Student: This site mixes greasy side chains with lysines and arginines, across helices and a short strand. How does a nanobody cover the grease while accommodating the charges?

The target is a STAS-like domain-containing protein from Cyclobacteriaceae: MRKDIEKALELEAFVTFDFSGVEFISHSFADECFGKLLLSMKIEELKRKTTFKDANTLVKRTIAFALKERLLQLETA

The starting nanobody is: QVQLVETGGGLVQPGGSLKLSCAASGSSSIFEVMGWYRQAPGKQRELVATMSTGGNILSEDSVKGRFTISRDNAKNTVYLQMNSLKPEDTAVYYCNALLIGDRIEDYWGQGTQVTVSS

Predicted structure:
């Protein structure tokens, strides 16, 4: 999953993450797919190249926590 | 334009209390994660506490039991009640807010100074 996302972003494609029908995701999944992207790109690039579709509140919260934890780790490294 | 404005910092004696507030303006959406970080002189910025819209809390162990995070989602406002303050709590406290709307939106306040000293 994450490597496919990285490949799409390297081609400078705009990526839409469709969460239609997804009720929840694990923290591990959110970190693997979104948090670890910050190891290879800046948050500003990720913000510019990505959108989210039909993510419910629980999914959004989980992604936000994973991103925040990684942003903190990178700032303290 | 989104702005985060911190209030409530100041000078306090050891053992004292302060309540920090941070209000987000310029957005009609509720931020998914709001919270507080701090940076002491010569130290790196560290997590103090964050709180999701659903009430999930992540906090640093050294503040558990002394600091209480809360939020008013309708006002896009997060609070930090700081009790039993110690000199090592001296730092600039930064408000942070993150929103997953159509895009990732991550914002920081300018910081408010908290000084715990005799």
């Amino acid at each position: 999953m994450r490597k496919d996302i990285e490949k799409a972003l390297e081609l400078e494609a705009f990526v839409t993450f469709d969460f239609s029908g997804v009720e929840f995701i694990s923290h591990s999944f959110a970190d693997e797919c979104f948090g670890k992207l910050l190891l290879s790109m800046k948050i500003e690039e990720l913000k510019r190249k990505t959108t989210f579709k039909d993510a419910n509140t629980l999914v959004k919260r989980t992604i936000a926590f994973a991103l925040k934890e990684r942003l903190l780790q990178l700032e303290t490294a | 334009q989104v702005q985060l404005v911190e209030t409530g910092g100041g000078l306090v004696q050891p053992g004292g209390s302060l309540k920090l507030s941070c209000a987000a303006s310029g957005s009609s959406s509720i931020f998914e994660v709001m919270g507080w970080y701090r940076q002491a002189p010569g130290k790196q910025r560290e997590l103090v506490a964050t709180m999701s819209t659903g009430g999930n809390i992540l906090s640093e162990d050294s503040v558990k039991g002394r600091f209480t995070i809360s939020r008013d989602n309708a006002k896009n406002t997060v609070y930090l009640q700081m009790n039993s303050l110690k000199p090592e709590d001296t730092a600039v406290y930064y408000c942070n807010a993150l929103l997953i709307g159509d895009r990732i939106e991550d914002y920081w306040g300018q910081g408010t100074q908290v000084t715990v000293s005799s």

Tutor: We can follow that swap by swap, numbering each chain sequentially rather than by an antibody scheme. All structures and outcomes here are computed, not measured, and real binding may differ.

Student: The binder's Ile100, in CDR3, rests against the target's Phe52, Lys60 and Ala64. Is the I100T mutant a poorer binder than the starting design?

Tutor: Yes, it is predicted to be poorer, with no reliable placement on the target. Threonine keeps the branching but is smaller and polar, so it probably covers this greasy patch less well.

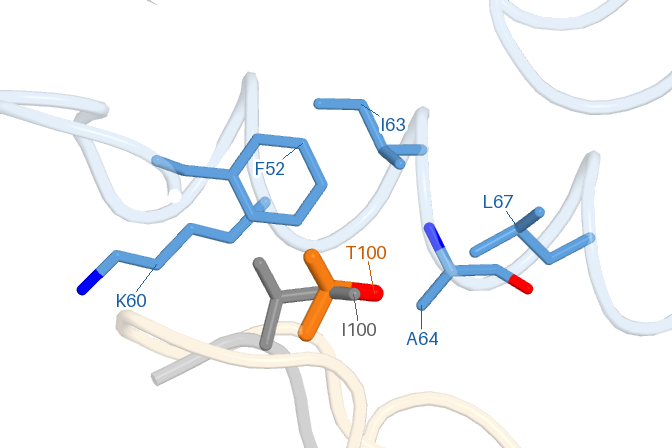
I100T beside the target's Phe52, Lys60 and Ala64, with the old side chain gray, the new one orange and target residues blue. In every panel, a dashed line is a polar contact in that particular model; the text follows the consensus of the predictions, so the two can differ.

Student: In CDR3, Arg103 touches the target's Phe14 and Thr51 and hydrogen-bonds to the backbone of Lys47 and Arg48, while Asp106 forms a salt bridge with the target's Lys68. Is R103W/D106Y worse at binding?

Tutor: Yes, worse in the prediction, and its position is uncertain. Aromatic rings probably cannot reproduce those polar links, though neither swap can be blamed individually.

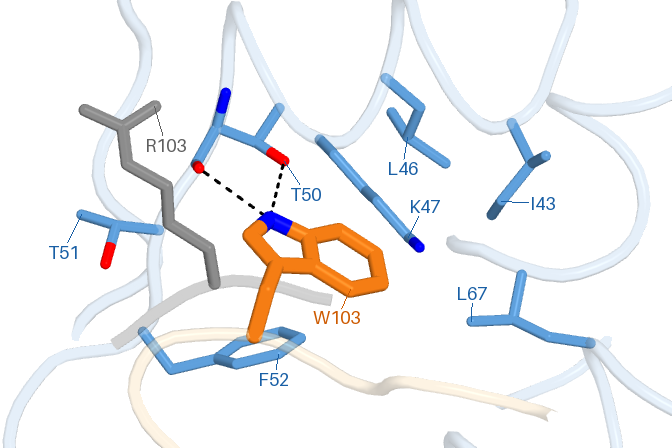
R103W near the target's Lys47, Thr50 and Thr51.

Student: Could I100L, at the isoleucine touching the target's Phe52, Lys60 and Ala64, boost affinity?

Tutor: No, predicted binding stays level. Leucine keeps Phe52 and Lys60 and trades Ala64 for Ile63, apparently an even exchange between equally sized hydrocarbons. The starting design remains the running best.

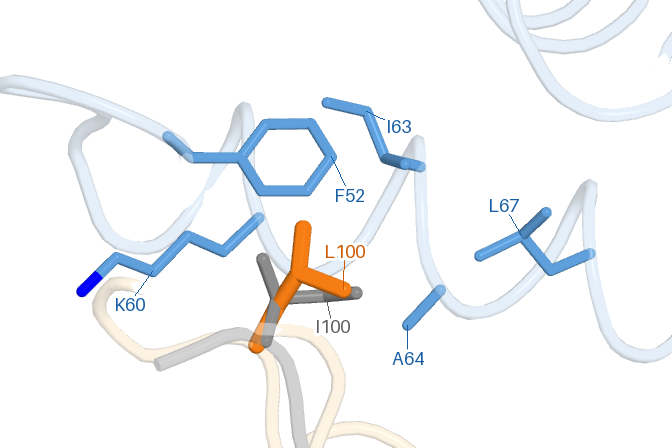
I100L among the target's Phe52, Lys60, Ile63 and Ala64.

Student: That isoleucine lies against the target's Lys60. Would I100D make a stronger or a weaker candidate?

Tutor: Weaker, the prediction suggests, with no settled binding mode. Touching a lysine need not mean meeting its charge: its stem is hydrocarbon, and burying a carboxylate there is probably costly.

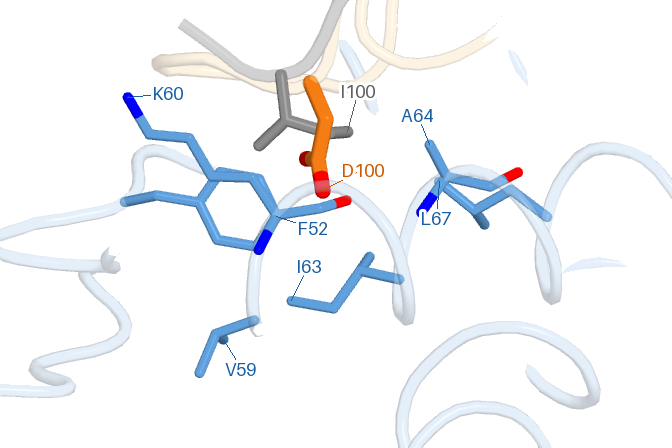
I100D overlaid on the earlier design's pose, near the target's Phe52, Lys60 and Ile63.

Student: Ile100 also meets the ring of the target's Phe52. Is the I100Y mutant a poorer binder?

Tutor: Yes, poorer as modelled, and it docks unconvincingly. Tyrosine may be too long and rigid for the space.

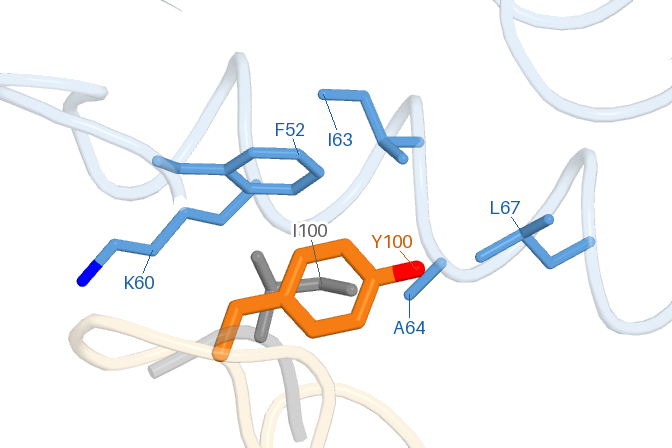
I100Y beside the target's Phe52, Ile63 and Leu67.

Student: Also in CDR3, Leu98 touches the target's Ala64, and Gly101 only grazes its Phe52 and Lys60. Is L98F/G101S worse at binding?

Tutor: No, it is predicted to be far better and becomes the running best. Phe98 keeps Ala64 and reaches Leu67, Lys68 and Leu71, while Ser101 stays peripheral. The binder's Glu32 gains a salt bridge to Arg61, and its Tyr37 a hydrogen bond to Glu75, although Glu32 leaves Lys60, Val33 leaves Ala64 and Asn56 leaves Phe65. The ring plausibly covers more helix surface, but this pair alone cannot assign credit.

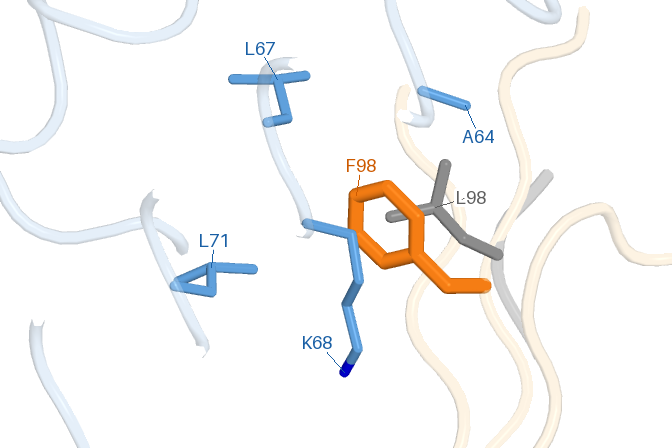
L98F against the target's Ala64, Leu67, Lys68 and Leu71.

Student: Ile104 of CDR3 nestles among the target's Ile43, Leu46, Lys47, Phe52 and Leu67. Could I104T boost affinity?

Tutor: No, it is expected to reduce binding sharply, and no dependable complex emerges. Threonine likely underfills this hydrophobic pocket and strands a hydroxyl inside.

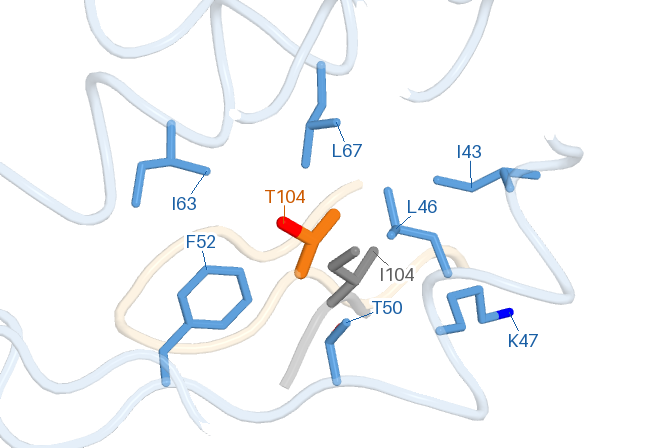
I104T overlaid on the earlier design's pose, among the target's Ile43, Leu46, Phe52 and Leu67.

Student: Ser101 just brushes the target's Phe52 and Lys60. Would reverting it with S101G make a stronger or a weaker candidate?

Tutor: Neither; the two are computed to be equivalent. Glycine is just as peripheral, and the binder's Arg103 picks up a hydrogen bond to the backbone of Arg48. This points to L98F as the source of the earlier gain. Ser101 stays in the running best.

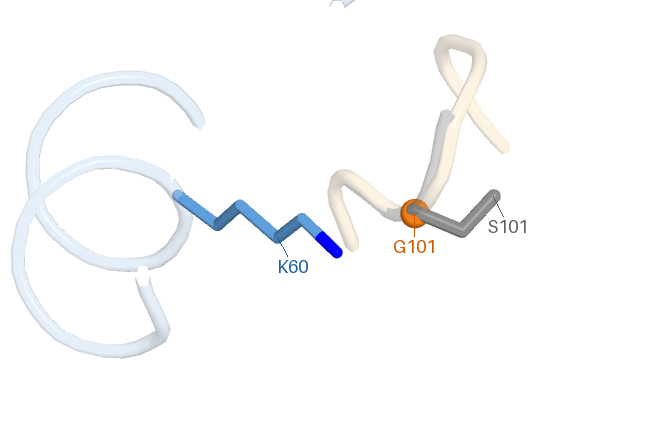
S101G near the target's Lys60.

Student: The binder's Thr50, in CDR2, touches the target's Leu72. Is the T50W mutant a poorer binder?

Tutor: No, an equivalent one by prediction, so threonine stays. Tryptophan meets Phe65 instead, while the binder's Phe98 loses Leu71 and its Arg103 stops leaning on Thr51. Gains and losses may cancel.

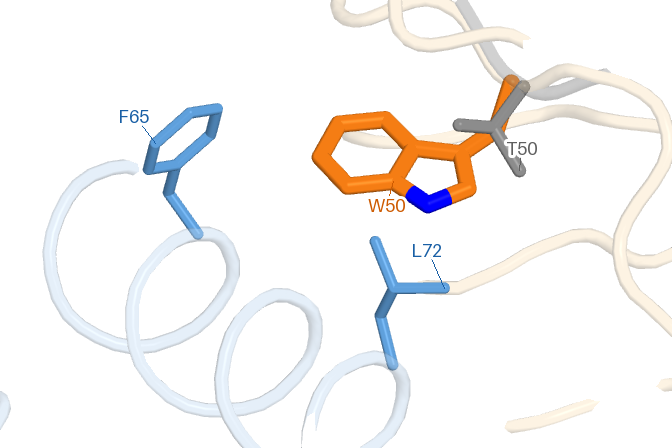
T50W near the target's Phe65 and Leu72.

Student: In the running best, Ile100 touches the target's Phe52, Lys60, Ile63 and Ala64. Is I100L worse at binding in this setting?

Tutor: No, it's predicted to be better, and it carries forward. Leucine keeps all but Ala64, and the binder's Glu32 gains contact with Phe65. Those contacts hardly explain the gain. Since the same swap was neutral before, its value seems to depend on its neighbors.

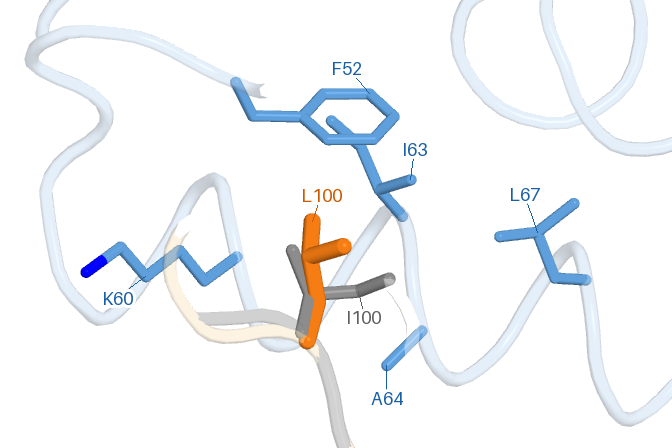
I100L among the target's Phe52, Lys60, Ile63 and Leu67.

Student: Gly54 in CDR2 skims the target's Arg61. Could G54S boost affinity?

Tutor: No, modelled binding stays level, and glycine is kept. Serine finds no lasting partner, probably because it lies at the rim.

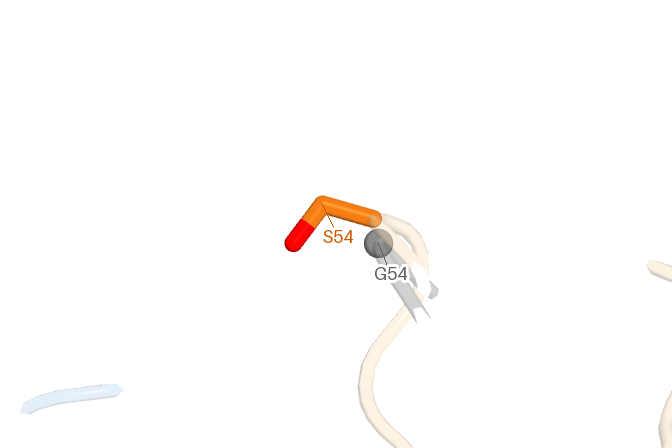
G54S, with no target residue close enough to draw.

Student: Phe98 covers the target's Ala64, Leu67, Lys68 and Leu71. Arg103 touches its Phe14 and Thr51 and now hydrogen-bonds to the backbone of Lys47 and Thr50. Would F98D/R103H be stronger or weaker?

Tutor: Much weaker, by prediction, with no trustworthy placement. Aspartate puts charge on a greasy surface, and histidine lacks arginine's reach; either or both could be responsible.

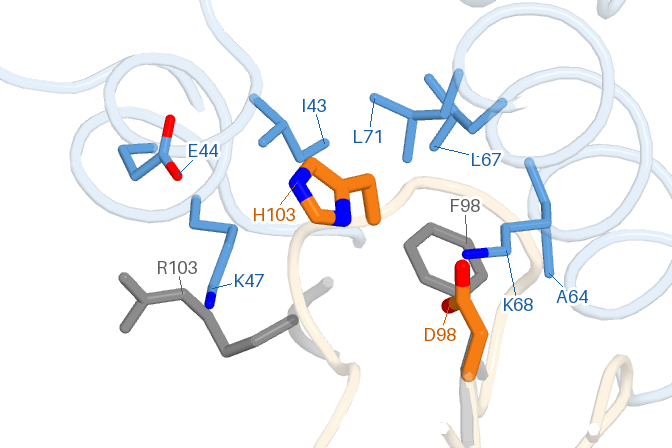
F98D/R103H overlaid on the earlier design's pose, near the target's Lys47, Leu67, Lys68 and Leu71.

Student: Ser28 in CDR1 has no persistent contact with the target. Is the S28D mutant a poorer binder?

Tutor: No, it is predicted to be equivalent and is not adopted. Aspartate makes no lasting contact either, so its charge is presumably too distant to matter.

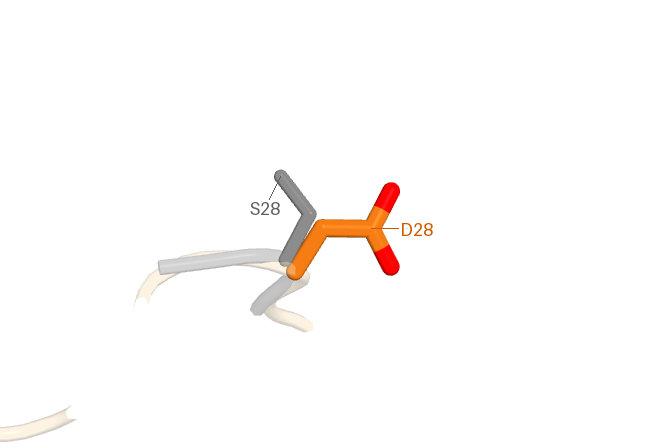
S28D, with no target residue within drawing range.

Student: Leu100 sits against the target's Phe52, Lys60 and Ile63. Is L100E worse at binding?

Tutor: Yes, far worse in the prediction, with the docking left unresolved. Glutamate reaches farther than aspartate, but the patch seems to reject a carboxylate at either length.

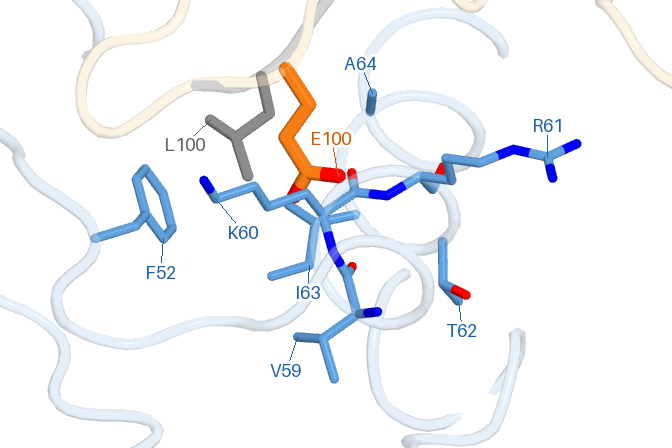
L100E overlaid on the earlier design's pose, near the target's Phe52, Lys60 and Ile63.

Student: Could L100W, replacing that same leucine against Phe52, Lys60 and Ile63, boost affinity?

Tutor: No, computed binding drops steeply, and the mutant has no clear resting place. Tryptophan is hydrophobic but probably too bulky, so shape appears to matter too.

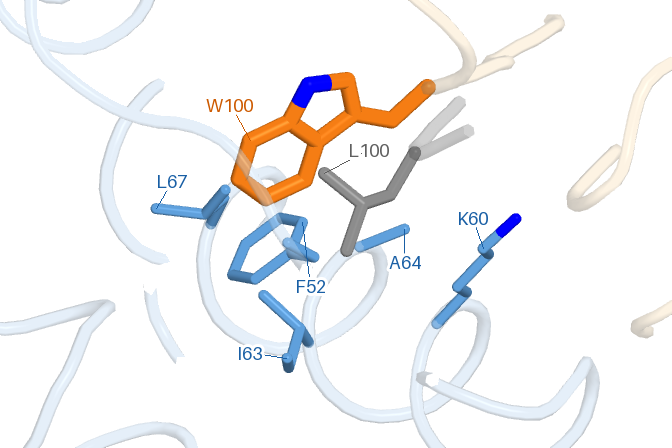
L100W beside the target's Phe52, Lys60 and Ile63.

Student: Would L100Y/S101A be stronger or weaker? It changes that leucine and the serine grazing the target's Phe52 and Lys60.

Tutor: Far weaker, as modelled, and its orientation is doubtful. Tyrosine is the likelier cause, since it was unfavorable alone earlier and position 101 tolerates glycine or serine, but the alanine is not tested separately.

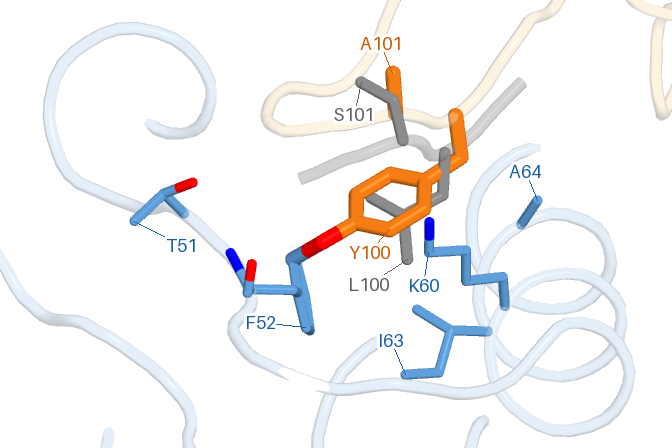
L100Y/S101A near the target's Phe52, Lys60 and Ile63.

Student: Leu99 in CDR3 makes only glancing contact with the target's Ala64. Is the L99G mutant a poorer binder?

Tutor: No, it is predicted to be better and becomes the running best. Glycine hardly meets Ala64 either, but the neighboring Phe98 now reaches the target's Ile43. A more flexible backbone may let the ring settle deeper.

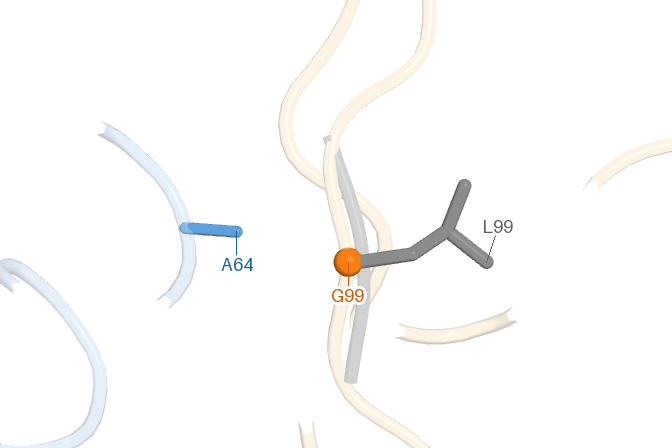
L99G near the target's Ala64.

Student: Phe98 now spans the target's Ile43, Ala64, Leu67, Lys68 and Leu71. Is F98R worse at binding?

Tutor: Yes, predicted to be far worse, with no credible docking. Arginine probably brings an unwelcome positive charge onto hydrophobic surface beside Lys68.

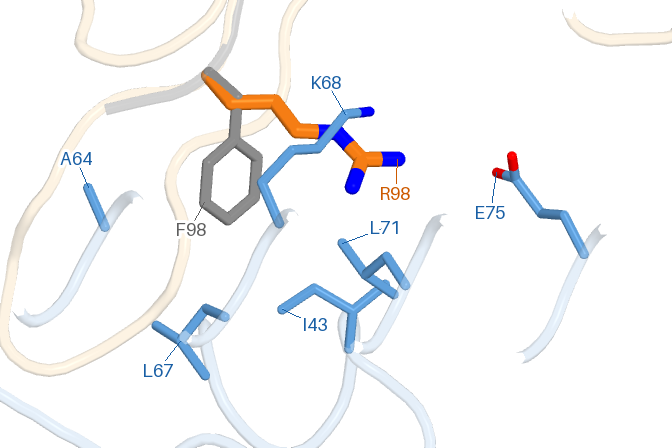
F98R overlaid on the earlier design's pose, near the target's Leu67, Lys68 and Leu71.

Student: Could F98Y/R103N boost affinity? It changes that ring and the arginine touching the target's Phe14 and Thr51 and bonding to the backbone of Lys47 and Thr50.

Tutor: No, it is expected to reduce binding greatly. Tyr98 keeps Ala64, Leu67 and Lys68 but loses Ile43 and Leu71. Asn103 hydrogen-bonds to Thr51 but gives up Phe14 and arginine's backbone links. The added hydroxyl, the shorter reach or both may be at fault.

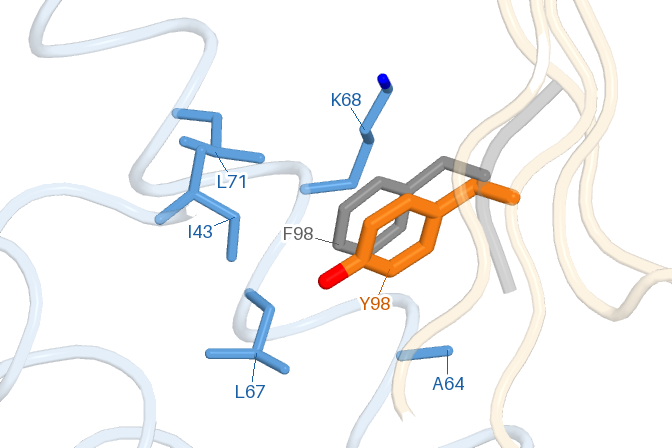
F98Y among the target's Ile43, Leu67, Lys68 and Leu71.

Student: Which design comes out best overall?

Tutor: The one carrying L98F/L99G/I100L/G101S. It is predicted to bind far better than the start, with a confidently modelled interface.

Its sequence is: QVQLVETGGGLVQPGGSLKLSCAASGSSSIFEVMGWYRQAPGKQRELVATMSTGGNILSEDSVKGRFTISRDNAKNTVYLQMNSLKPEDTAVYYCNAFGLSDRIEDYWGQGTQVTVSS

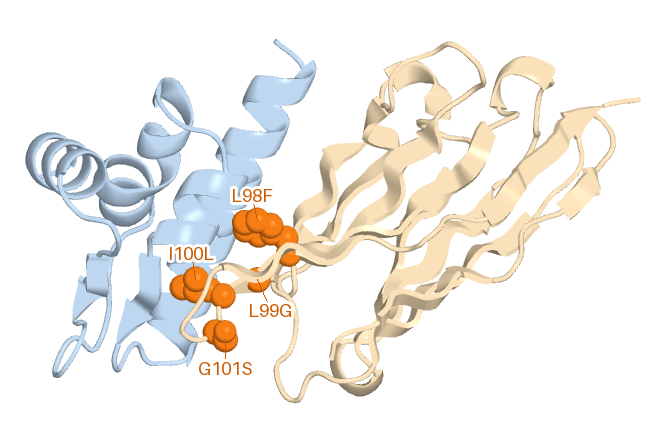
The final complex, with the target pale blue, the binder pale orange and side chains that differ from the start as orange spheres.

Student: So what does this target want from a binder?

Tutor: The predictions favor a hydrophobic core supplied by CDR3. That means phenylalanine at 98 against the target's Ile43, Leu67 and Leu71, leucine at 100 against Phe52, Lys60 and Ile63, and isoleucine at 104 in the pocket lined by Leu46 and Phe52. Glycine at 99 seems to help that core settle.

Polar links surround it. The binder's Asp102 pairs backbone to backbone with Phe52, Arg103 bonds to the target's backbone, Glu32 pairs with Arg61, and Tyr37 and Asn96 bond to Lys68. Arg103 looks worth keeping, though it is only ever swapped alongside another residue. The swaps tried at 28, 50, 54 and 101 make little predicted difference.

The predictions argue against charge at 98 or 100, threonine at 100 or 104, and large rings at 100. Even beside a lysine, these core positions favor a well-fitted hydrocarbon.